Tuning a nanobody against a cupin domain protein

The starting design is a nanobody that sits against its target, a cupin domain protein from Oceanospirillales, using its CDR2 and CDR3 loops and part of its framework. All structures and binding effects here are model predictions, so experiments might show something different.

Target sequence: MSAEQANLFHEAPINPDREFQEKLIGNSGFTLERIVSHGHRTPDGEWYTSDDEEWVTVLAGSATLQLENRKEPYELKAGDYLTIPANTRHRVEWTDETCDTVWLALHVRGQS

Starting design: QVQLVESGGGLVQTGGSLRLSCAASGRTSSINAMGWFRQAPGKEREFVSSIRGDISTKFYANSVKGRFTISRDNAKNTVYLQMNSLKAEDTAVYYCAAFTEYYVVYSSPSDVDYWGQGTQVTVSS

The predicted pose of the binder on its target:
Amino acid sequence: MSAEQANLFHEAPINPDREFQEKLIGNSGFTLERIVSHGHRTPDGEWYTSDDEEWVTVLAGSATLQLENRKEPYELKAGDYLTIPANTRHRVEWTDETCDTVWLALHVRGQS
Amino acid sequence: QVQLVESGGGLVQTGGSLRLSCAASGRTSSINAMGWFRQAPGKEREFVSSIRGDISTKFYANSVKGRFTISRDNAKNTVYLQMNSLKAEDTAVYYCAAFTEYYVVYSSPSDVDYWGQGTQVTVSS
Repeated sequence: MSAEQANLFHEAPINPDREFQEKLIGNSGFTLERIVSHGHRTPDGEWYTSDDEEWVTVLAGSATLQLENRKEPYELKAGDYLTIPANTRHRVEWTDETCDTVWLALHVRGQS
Repeated sequence: QVQLVESGGGLVQTGGSLRLSCAASGRTSSINAMGWFRQAPGKEREFVSSIRGDISTKFYANSVKGRFTISRDNAKNTVYLQMNSLKAEDTAVYYCAAFTEYYVVYSSPSDVDYWGQGTQVTVSS
């Protein structure tokens, strides 16, 4: 096994139809993903949920994230983070259309 | 090649429940997510629900949230759709779908690599 150097701001392929996603590291207890958005949002009429807790942060750019159980969306800019409890329906309402929004998402297995 | 076989469709009264199953066989290690789409007569095939294979993230169309639950049995390479509180508008052919690429969102029919043959669900009053 060898150490590998990488940069969280490395370029992502441009795709107007879908966000770029890559798994950085994980095991049976957690998964850490890097996501790059550019104007992407959760498709109309759809919601995400998970049995895992999700800690998500914005490293660059900006986005709006809506939880079903909250009236106001969260507005996230570089340095902001949010912990989404397990089994909480949520969606991304908007991501910046003028620059890349770089996210880290940490999924933590709950009671296990 | 991946083969998907659906079962569990049928006729049910409004308010009733059905449980659909989809068993995957063949090169199942290539599957990153599985899910369900449906098509009513005269309408386009629409997303219902999906589940990632690597983590427990599940996706639902708004029209079925709170009523349908997707789950997975990794040992059997099978996904299930528990459909409760069924309504007439749920009447459709339900198709199992498998995605072999890694995506952030698993809800587009254009991203599906393998489809099942479909199973009819009919909800009567």

Residues are numbered sequentially along each chain, without an antibody numbering scheme. The binder's K58, Y60 and N62 form backbone-to-backbone hydrogen bonds with the target's T49, W47 and G45, much as neighbouring strands do in a sheet. Salt bridges join binder R52, K58, K65 and D111 to target E33, D51, E68 and R18, respectively, while CDR3 rests on a patch that includes target E19, Q21, P43 and Y48. Each variant makes its swaps on the running best, which at first is this design.

Binder Y103 lies against target R18, and binder S107 hydrogen-bonds to target E46. Does Y103->R + S107->P weaken the interaction?

Prediction: Yes, it weakens, and the starting design stays. The variant cannot be placed reliably on the target, so its contacts are unknown. Arginine might be repelled by target R18, and proline has no hydroxyl to offer target E46, but the two effects cannot be separated.

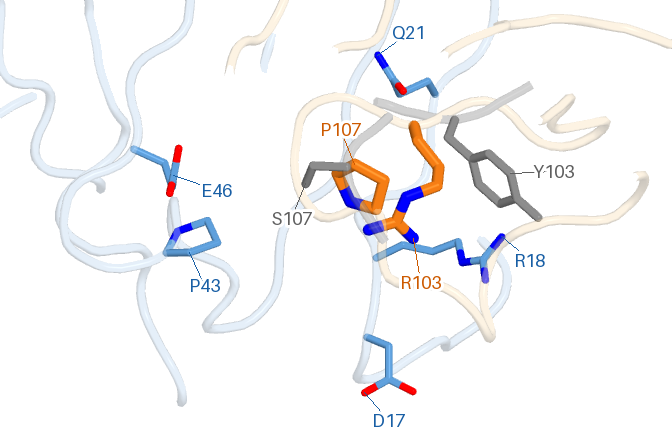
Y103->R + S107->P near target R18 and E46, with old side chains in gray, new ones in orange and target residues in blue. In every panel, a dashed line is a polar contact in that particular model; the text goes by what most predictions agree on, which may be fewer bonds.

Besides pairing with target T49, binder K58 forms a salt bridge with target D51, while binder Y102 hydrogen-bonds to target Q21. What does K58->M + Y102->V do to binding?

Prediction: It enhances binding, and this becomes the running best. The methionine keeps the backbone bond and lies along target T49 and S50, while the valine only grazes target Q21. Elsewhere, binder K65 gains contact with target W47, and binder S56 loses a bond to the backbone of target D52. Better packing may outweigh the lost polar contacts, though neither swap can be credited alone.

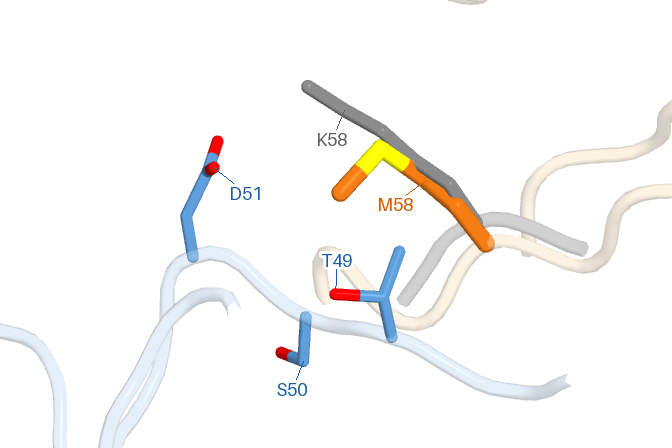
K58->M beside target T49, S50 and D51.

Binder S56 hydrogen-bonds to target S50 and D52 and touches D51, and binder Y103 still rests on target R18. Does the S56->D + Y103->H variant lose affinity?

Prediction: Yes, a great deal, and both swaps are dropped. No dependable bound structure emerges. Aspartate would put a negative charge beside two acidic target residues, a plausible penalty, although the histidine may also contribute.

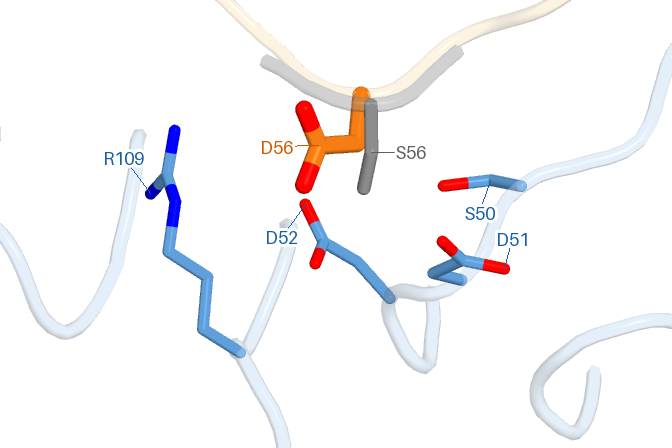
S56->D with target S50, D51, D52 and R109.

In CDR3, binder V104 sits against target E19 and Q21. How would binding shift with V104->T?

Prediction: It would probably strengthen, so T104 joins the running best. Threonine keeps both contacts, touches target I35 and hydrogen-bonds to target E19. It has nearly the shape of valine, with a hydroxyl in place of one methyl group, so it likely preserves the fit while giving the glutamate a polar partner.

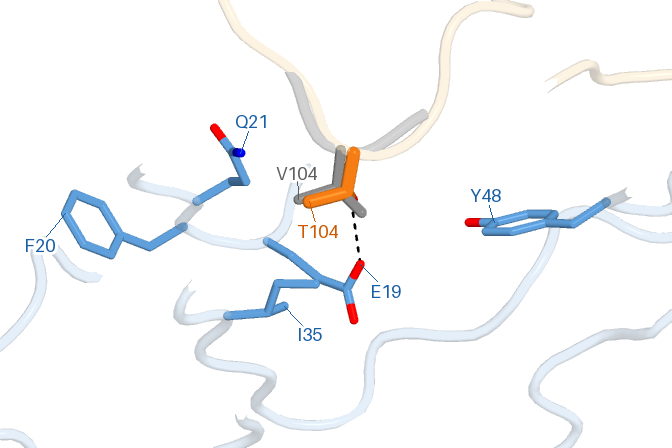
V104->T among target E19, Q21 and I35.

Binder T57 only brushes target T49, S50 and H107, while binder V105 contacts target P43 and Y48. T57->Y + V105->W: keep or toss?

Prediction: Toss; binding worsens. The tyrosine reaches target Y48, S50 and H107 and hydrogen-bonds to E54 and H90, and the tryptophan adds contacts with target E19, R41 and T42. However, binder T104 loses target I35, and binder D111 loses its salt bridge to target R18. The added bulk may push CDR3 out of position.

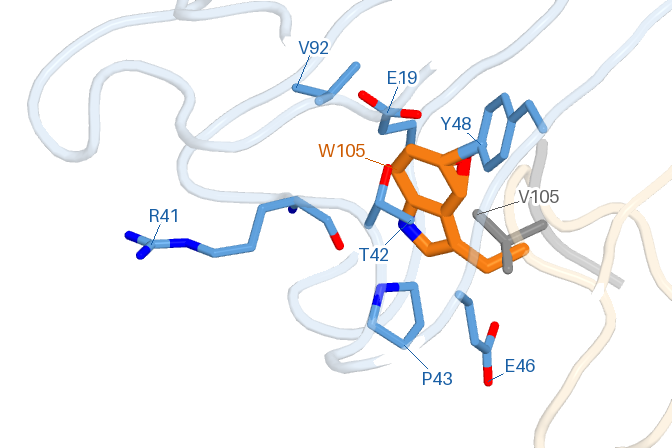
V105->W near target E19, R41, T42, P43 and Y48.

Binder R52 forms a salt bridge with target E33, and binder S56 hydrogen-bonds along target S50 to D52. Does R52->T + S56->K weaken the interaction?

Prediction: Yes, severely, and the running best stands. The bound arrangement is too uncertain to read contacts from. Threonine cannot replace the salt bridge, and lysine may be too long for the serine's place despite the acidic residues nearby.

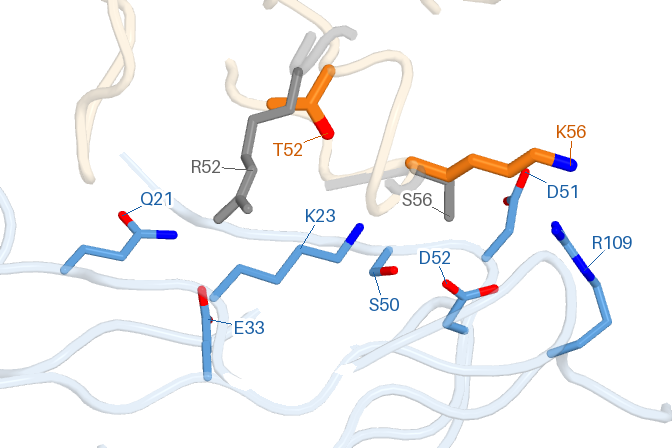
R52->T + S56->K with target E33, S50, D51 and D52.

Binder T57 still makes only glancing contact with target T49, S50 and H107. What does T57->F do to binding on its own?

Prediction: It enhances binding, and F57 is carried forward. The ring settles against target Y48, S50, H90 and H107, and the neighbouring binder S56 gains hydrogen bonds to target D51. Phenylalanine probably fills a space lined with aromatic side chains that threonine is too small to occupy.

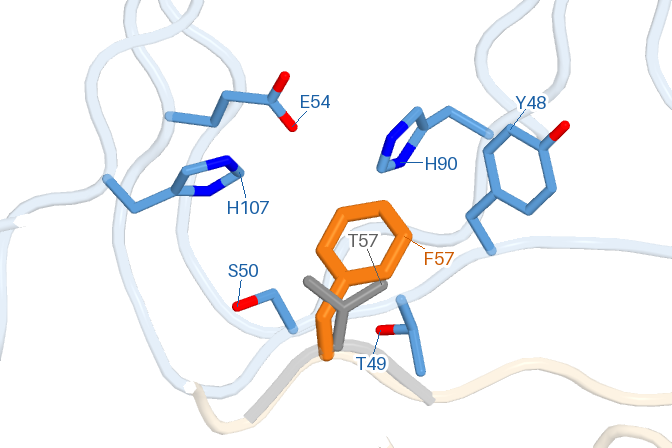
T57->F among target Y48, S50, H90 and H107.

Binder S107 makes a hydrogen bond to the negatively charged target E46. Does the S107->R variant lose affinity?

Prediction: Yes, the loss is large, so serine stays. Arginine does form a salt bridge with target E46 and touches P43. Meanwhile, binder N62 loses its hydrogen bond and packing with target W47, and binder K65 loses packing with target E68. Making room for the long side chain seems to disturb the framework's fit, at a cost the new charge pair does not repay.

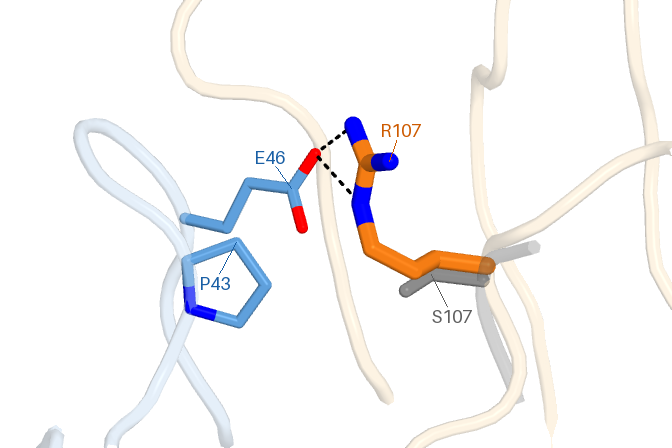
S107->R beside target P43 and E46.

Binder S56 now hydrogen-bonds to target S50 and D51, and binder F57 nestles among target Y48, S50, H90 and H107. How would binding shift with S56->P + F57->L?

Prediction: It would likely weaken, so neither swap is kept. Proline retains backbone bonds and touches target D52, but gives up the side-chain bond to target D51. Leucine hardly reaches target Y48, T49 and S50, and binder N62 loses packing with target W47. Both the missing hydroxyl and the missing ring could matter.

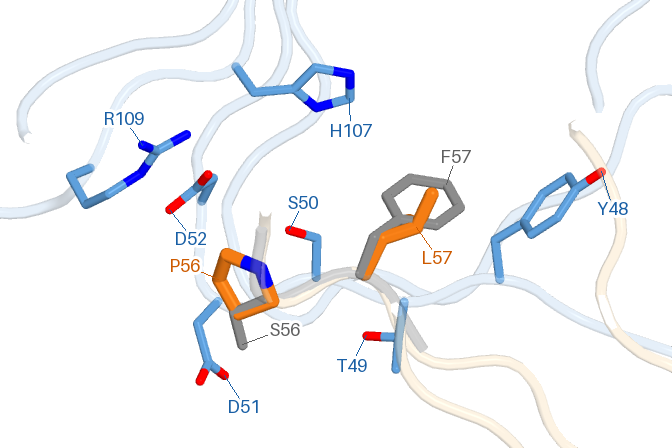
S56->P + F57->L with target Y48, S50, D51, D52 and H107.

Binder S56 holds target D51 through both its backbone and its side chain. S56->Y: keep or toss?

Prediction: Toss; binding is much worse. Tyrosine keeps the backbone bonds to target S50 and D51 and still lies against D51, but the side-chain hydrogen bond is gone. Its hydroxyl sits at the far end of a large ring, probably too distant to do the serine's job.

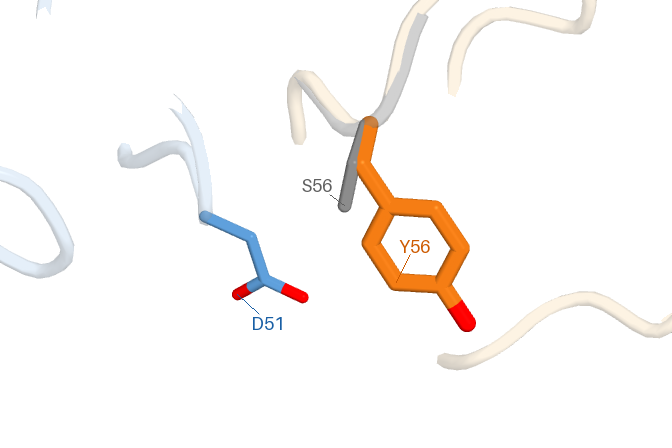
S56->Y next to target D51.

Binder F59 leans on target Y48, and binder V105 touches both that tyrosine and target P43. Does F59->T + V105->E weaken the interaction?

Prediction: No, the interaction tightens, giving a new running best. The threonine contacts target E46 and Y48, and the glutamate stays against target P43 while hydrogen-bonding to Y48. There are apparent costs: the glutamate sits near the like-charged target E19, binder F57 loses packing with target S50 and H90, and binder K65 loses packing with target E68. The new contacts around target Y48 may outweigh these, but the gain belongs to the pair of swaps.

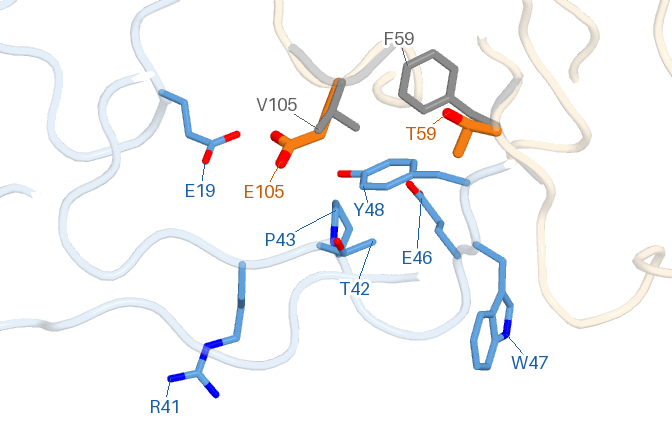
F59->T + V105->E around target E19, P43, E46 and Y48.

Binder F57 now rests mainly on target Y48, and binder S107 keeps its hydrogen bond to target E46. What does F57->Y + S107->H do to binding?

Prediction: It impairs binding badly, and the running best is unchanged. The tyrosine contacts target Y48, S50 and H107 and hydrogen-bonds to H90. The histidine touches target P43 and E46 without the serine's hydrogen bond, and binder N62 loses its bond to target W47. That echo of S107->R suggests crowding at binder position 107, although it does not clear the tyrosine.

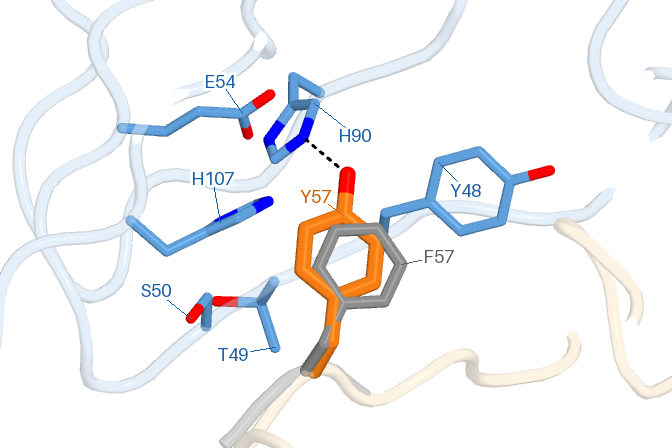
F57->Y among target Y48, S50, H90 and H107.

Binder S56 hydrogen-bonds to target S50 and D51, while binder T59 contacts target E46 and Y48. Does the S56->P + T59->F variant lose affinity?

Prediction: Yes, affinity is lost, and the variant is set aside. Proline again keeps backbone bonds while lacking the hydroxyl for target D51, and phenylalanine touches target Y48 but not E46. Binder F57 and K65 regain packing with target S50 and E68, respectively, which is apparently too little to compensate.

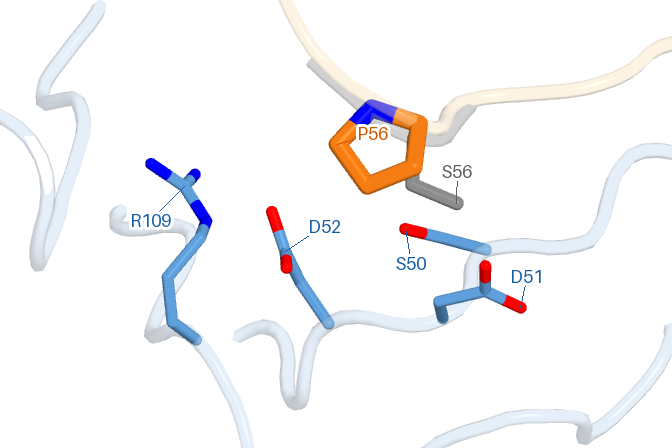
S56->P beside target S50, D51 and D52.

Binder F57 lies on target Y48, and binder M58 runs along target T49 and S50. How would binding shift with F57->S + M58->K?

Prediction: It would likely weaken sharply, so both swaps are discarded. The new serine only skims target T49 and S50. Lysine restores the salt bridge to target D51 but gives up S50, and binder S56 loses a hydrogen bond to that same aspartate. Reduced packing across both swapped positions is a likely cause.

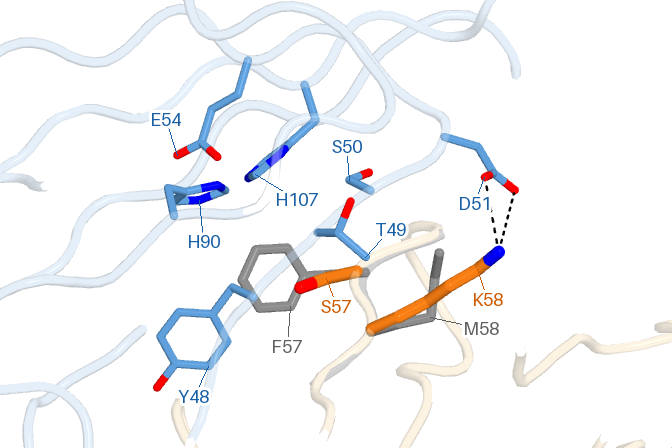
F57->S + M58->K with target Y48, T49, S50 and D51.

The ring of binder F57 meets the ring of target Y48. F57->V: keep or toss?

Prediction: Toss; binding worsens greatly. Valine makes only faint contact with target T49, S50 and H107. Binder S56 again loses a bond to target D51, and binder D54 ends up near the like-charged target E33. Being hydrophobic does not seem to be enough here, and the side chain probably needs the reach of a ring.

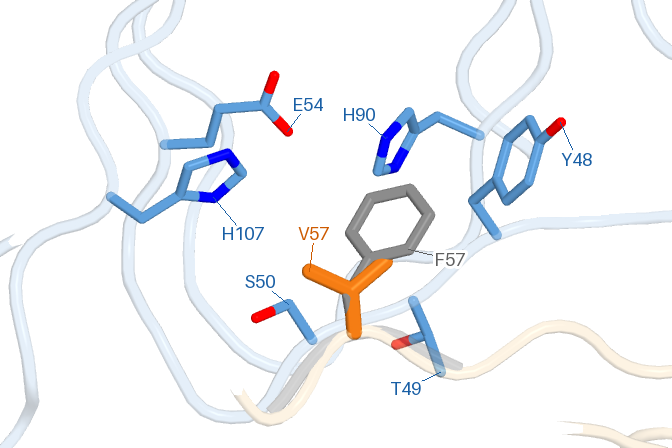
F57->V near target Y48, T49, S50 and H107.

Binder R52 pairs its charge with target E33, and binder Y103 lies against target R18. Does R52->K + Y103->D weaken the interaction?

Prediction: Yes, by a wide margin, and neither swap is kept. Both new charges look complementary to the target, yet the variant finds no reliable placement, so contacts cannot explain the result. The shapes of arginine and tyrosine may matter in ways that charge alone cannot replace.

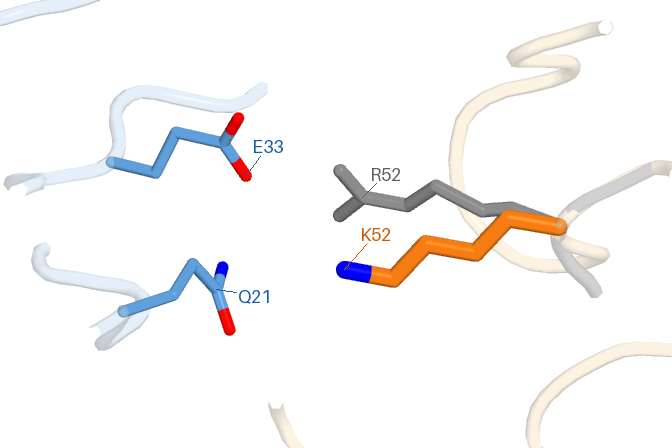
R52->K near target Q21 and E33, with the variant laid onto the earlier design's pose.

Binder M58 contacts target T49 and S50, and binder T59 contacts target E46 and Y48. What does M58->K + T59->F, which restores both starting residues, do to binding?

Prediction: It impairs binding heavily, so the running best holds. The salt bridge to target D51 returns, and binder F57 regains target S50 and H90. However, the lysine lacks methionine's contact with target S50, and the phenylalanine lacks threonine's contact with target E46. Those losses may contribute, but they do not fully explain so large a drop.

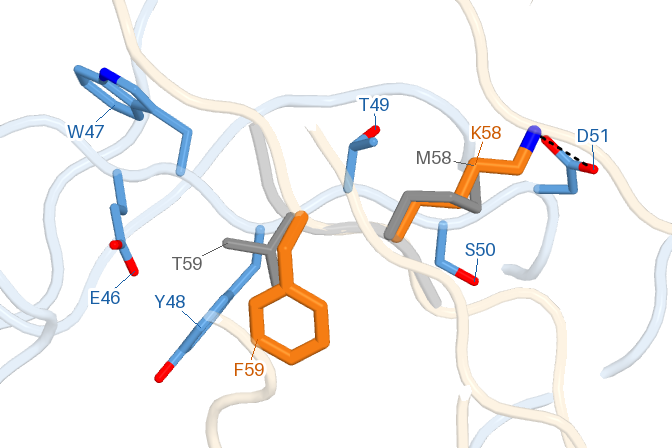
M58->K + T59->F along target E46 to D51.

The best design overall carries T57->F + K58->M + F59->T + Y102->V + V104->T + V105->E. It is predicted to bind far better than the starting design, and its interface is modelled with confidence.

Final design: QVQLVESGGGLVQTGGSLRLSCAASGRTSSINAMGWFRQAPGKEREFVSSIRGDISFMTYANSVKGRFTISRDNAKNTVYLQMNSLKAEDTAVYYCAAFTEVYTEYSSPSDVDYWGQGTQVTVSS

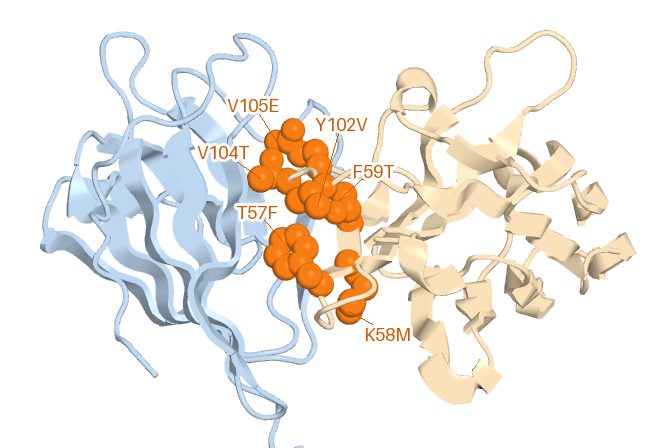
The whole final complex, with the target in pale blue, the binder in pale orange and side chains that differ from the start as orange spheres.

For this target, the predictions favor a binder whose positions 58, 60 and 62 pair backbone to backbone with target T49, W47 and G45, supported by salt bridges from binder R52, K65 and D111. In CDR2 they favor a small hydroxyl side chain at 56 to bond with target D51, and phenylalanine at 57 to reach target Y48. Tyrosine at 57 remains uncertain, since it appears only in unsuccessful pairs. In CDR3 they favor threonine at 104 for target E19 and serine at 107 for target E46. Binder M58 with V102, and T59 with E105, are supported as pairs. Binder R52 and Y103 look worth keeping, although neither is ever swapped alone.

The predictions argue against replacing the binder's serines at 56 and 107 with bulky, charged or proline side chains, and against shrinking position 57. They also discourage adding a salt bridge or extra bulk where it unsettles existing contacts, such as the framework's hold on target W47.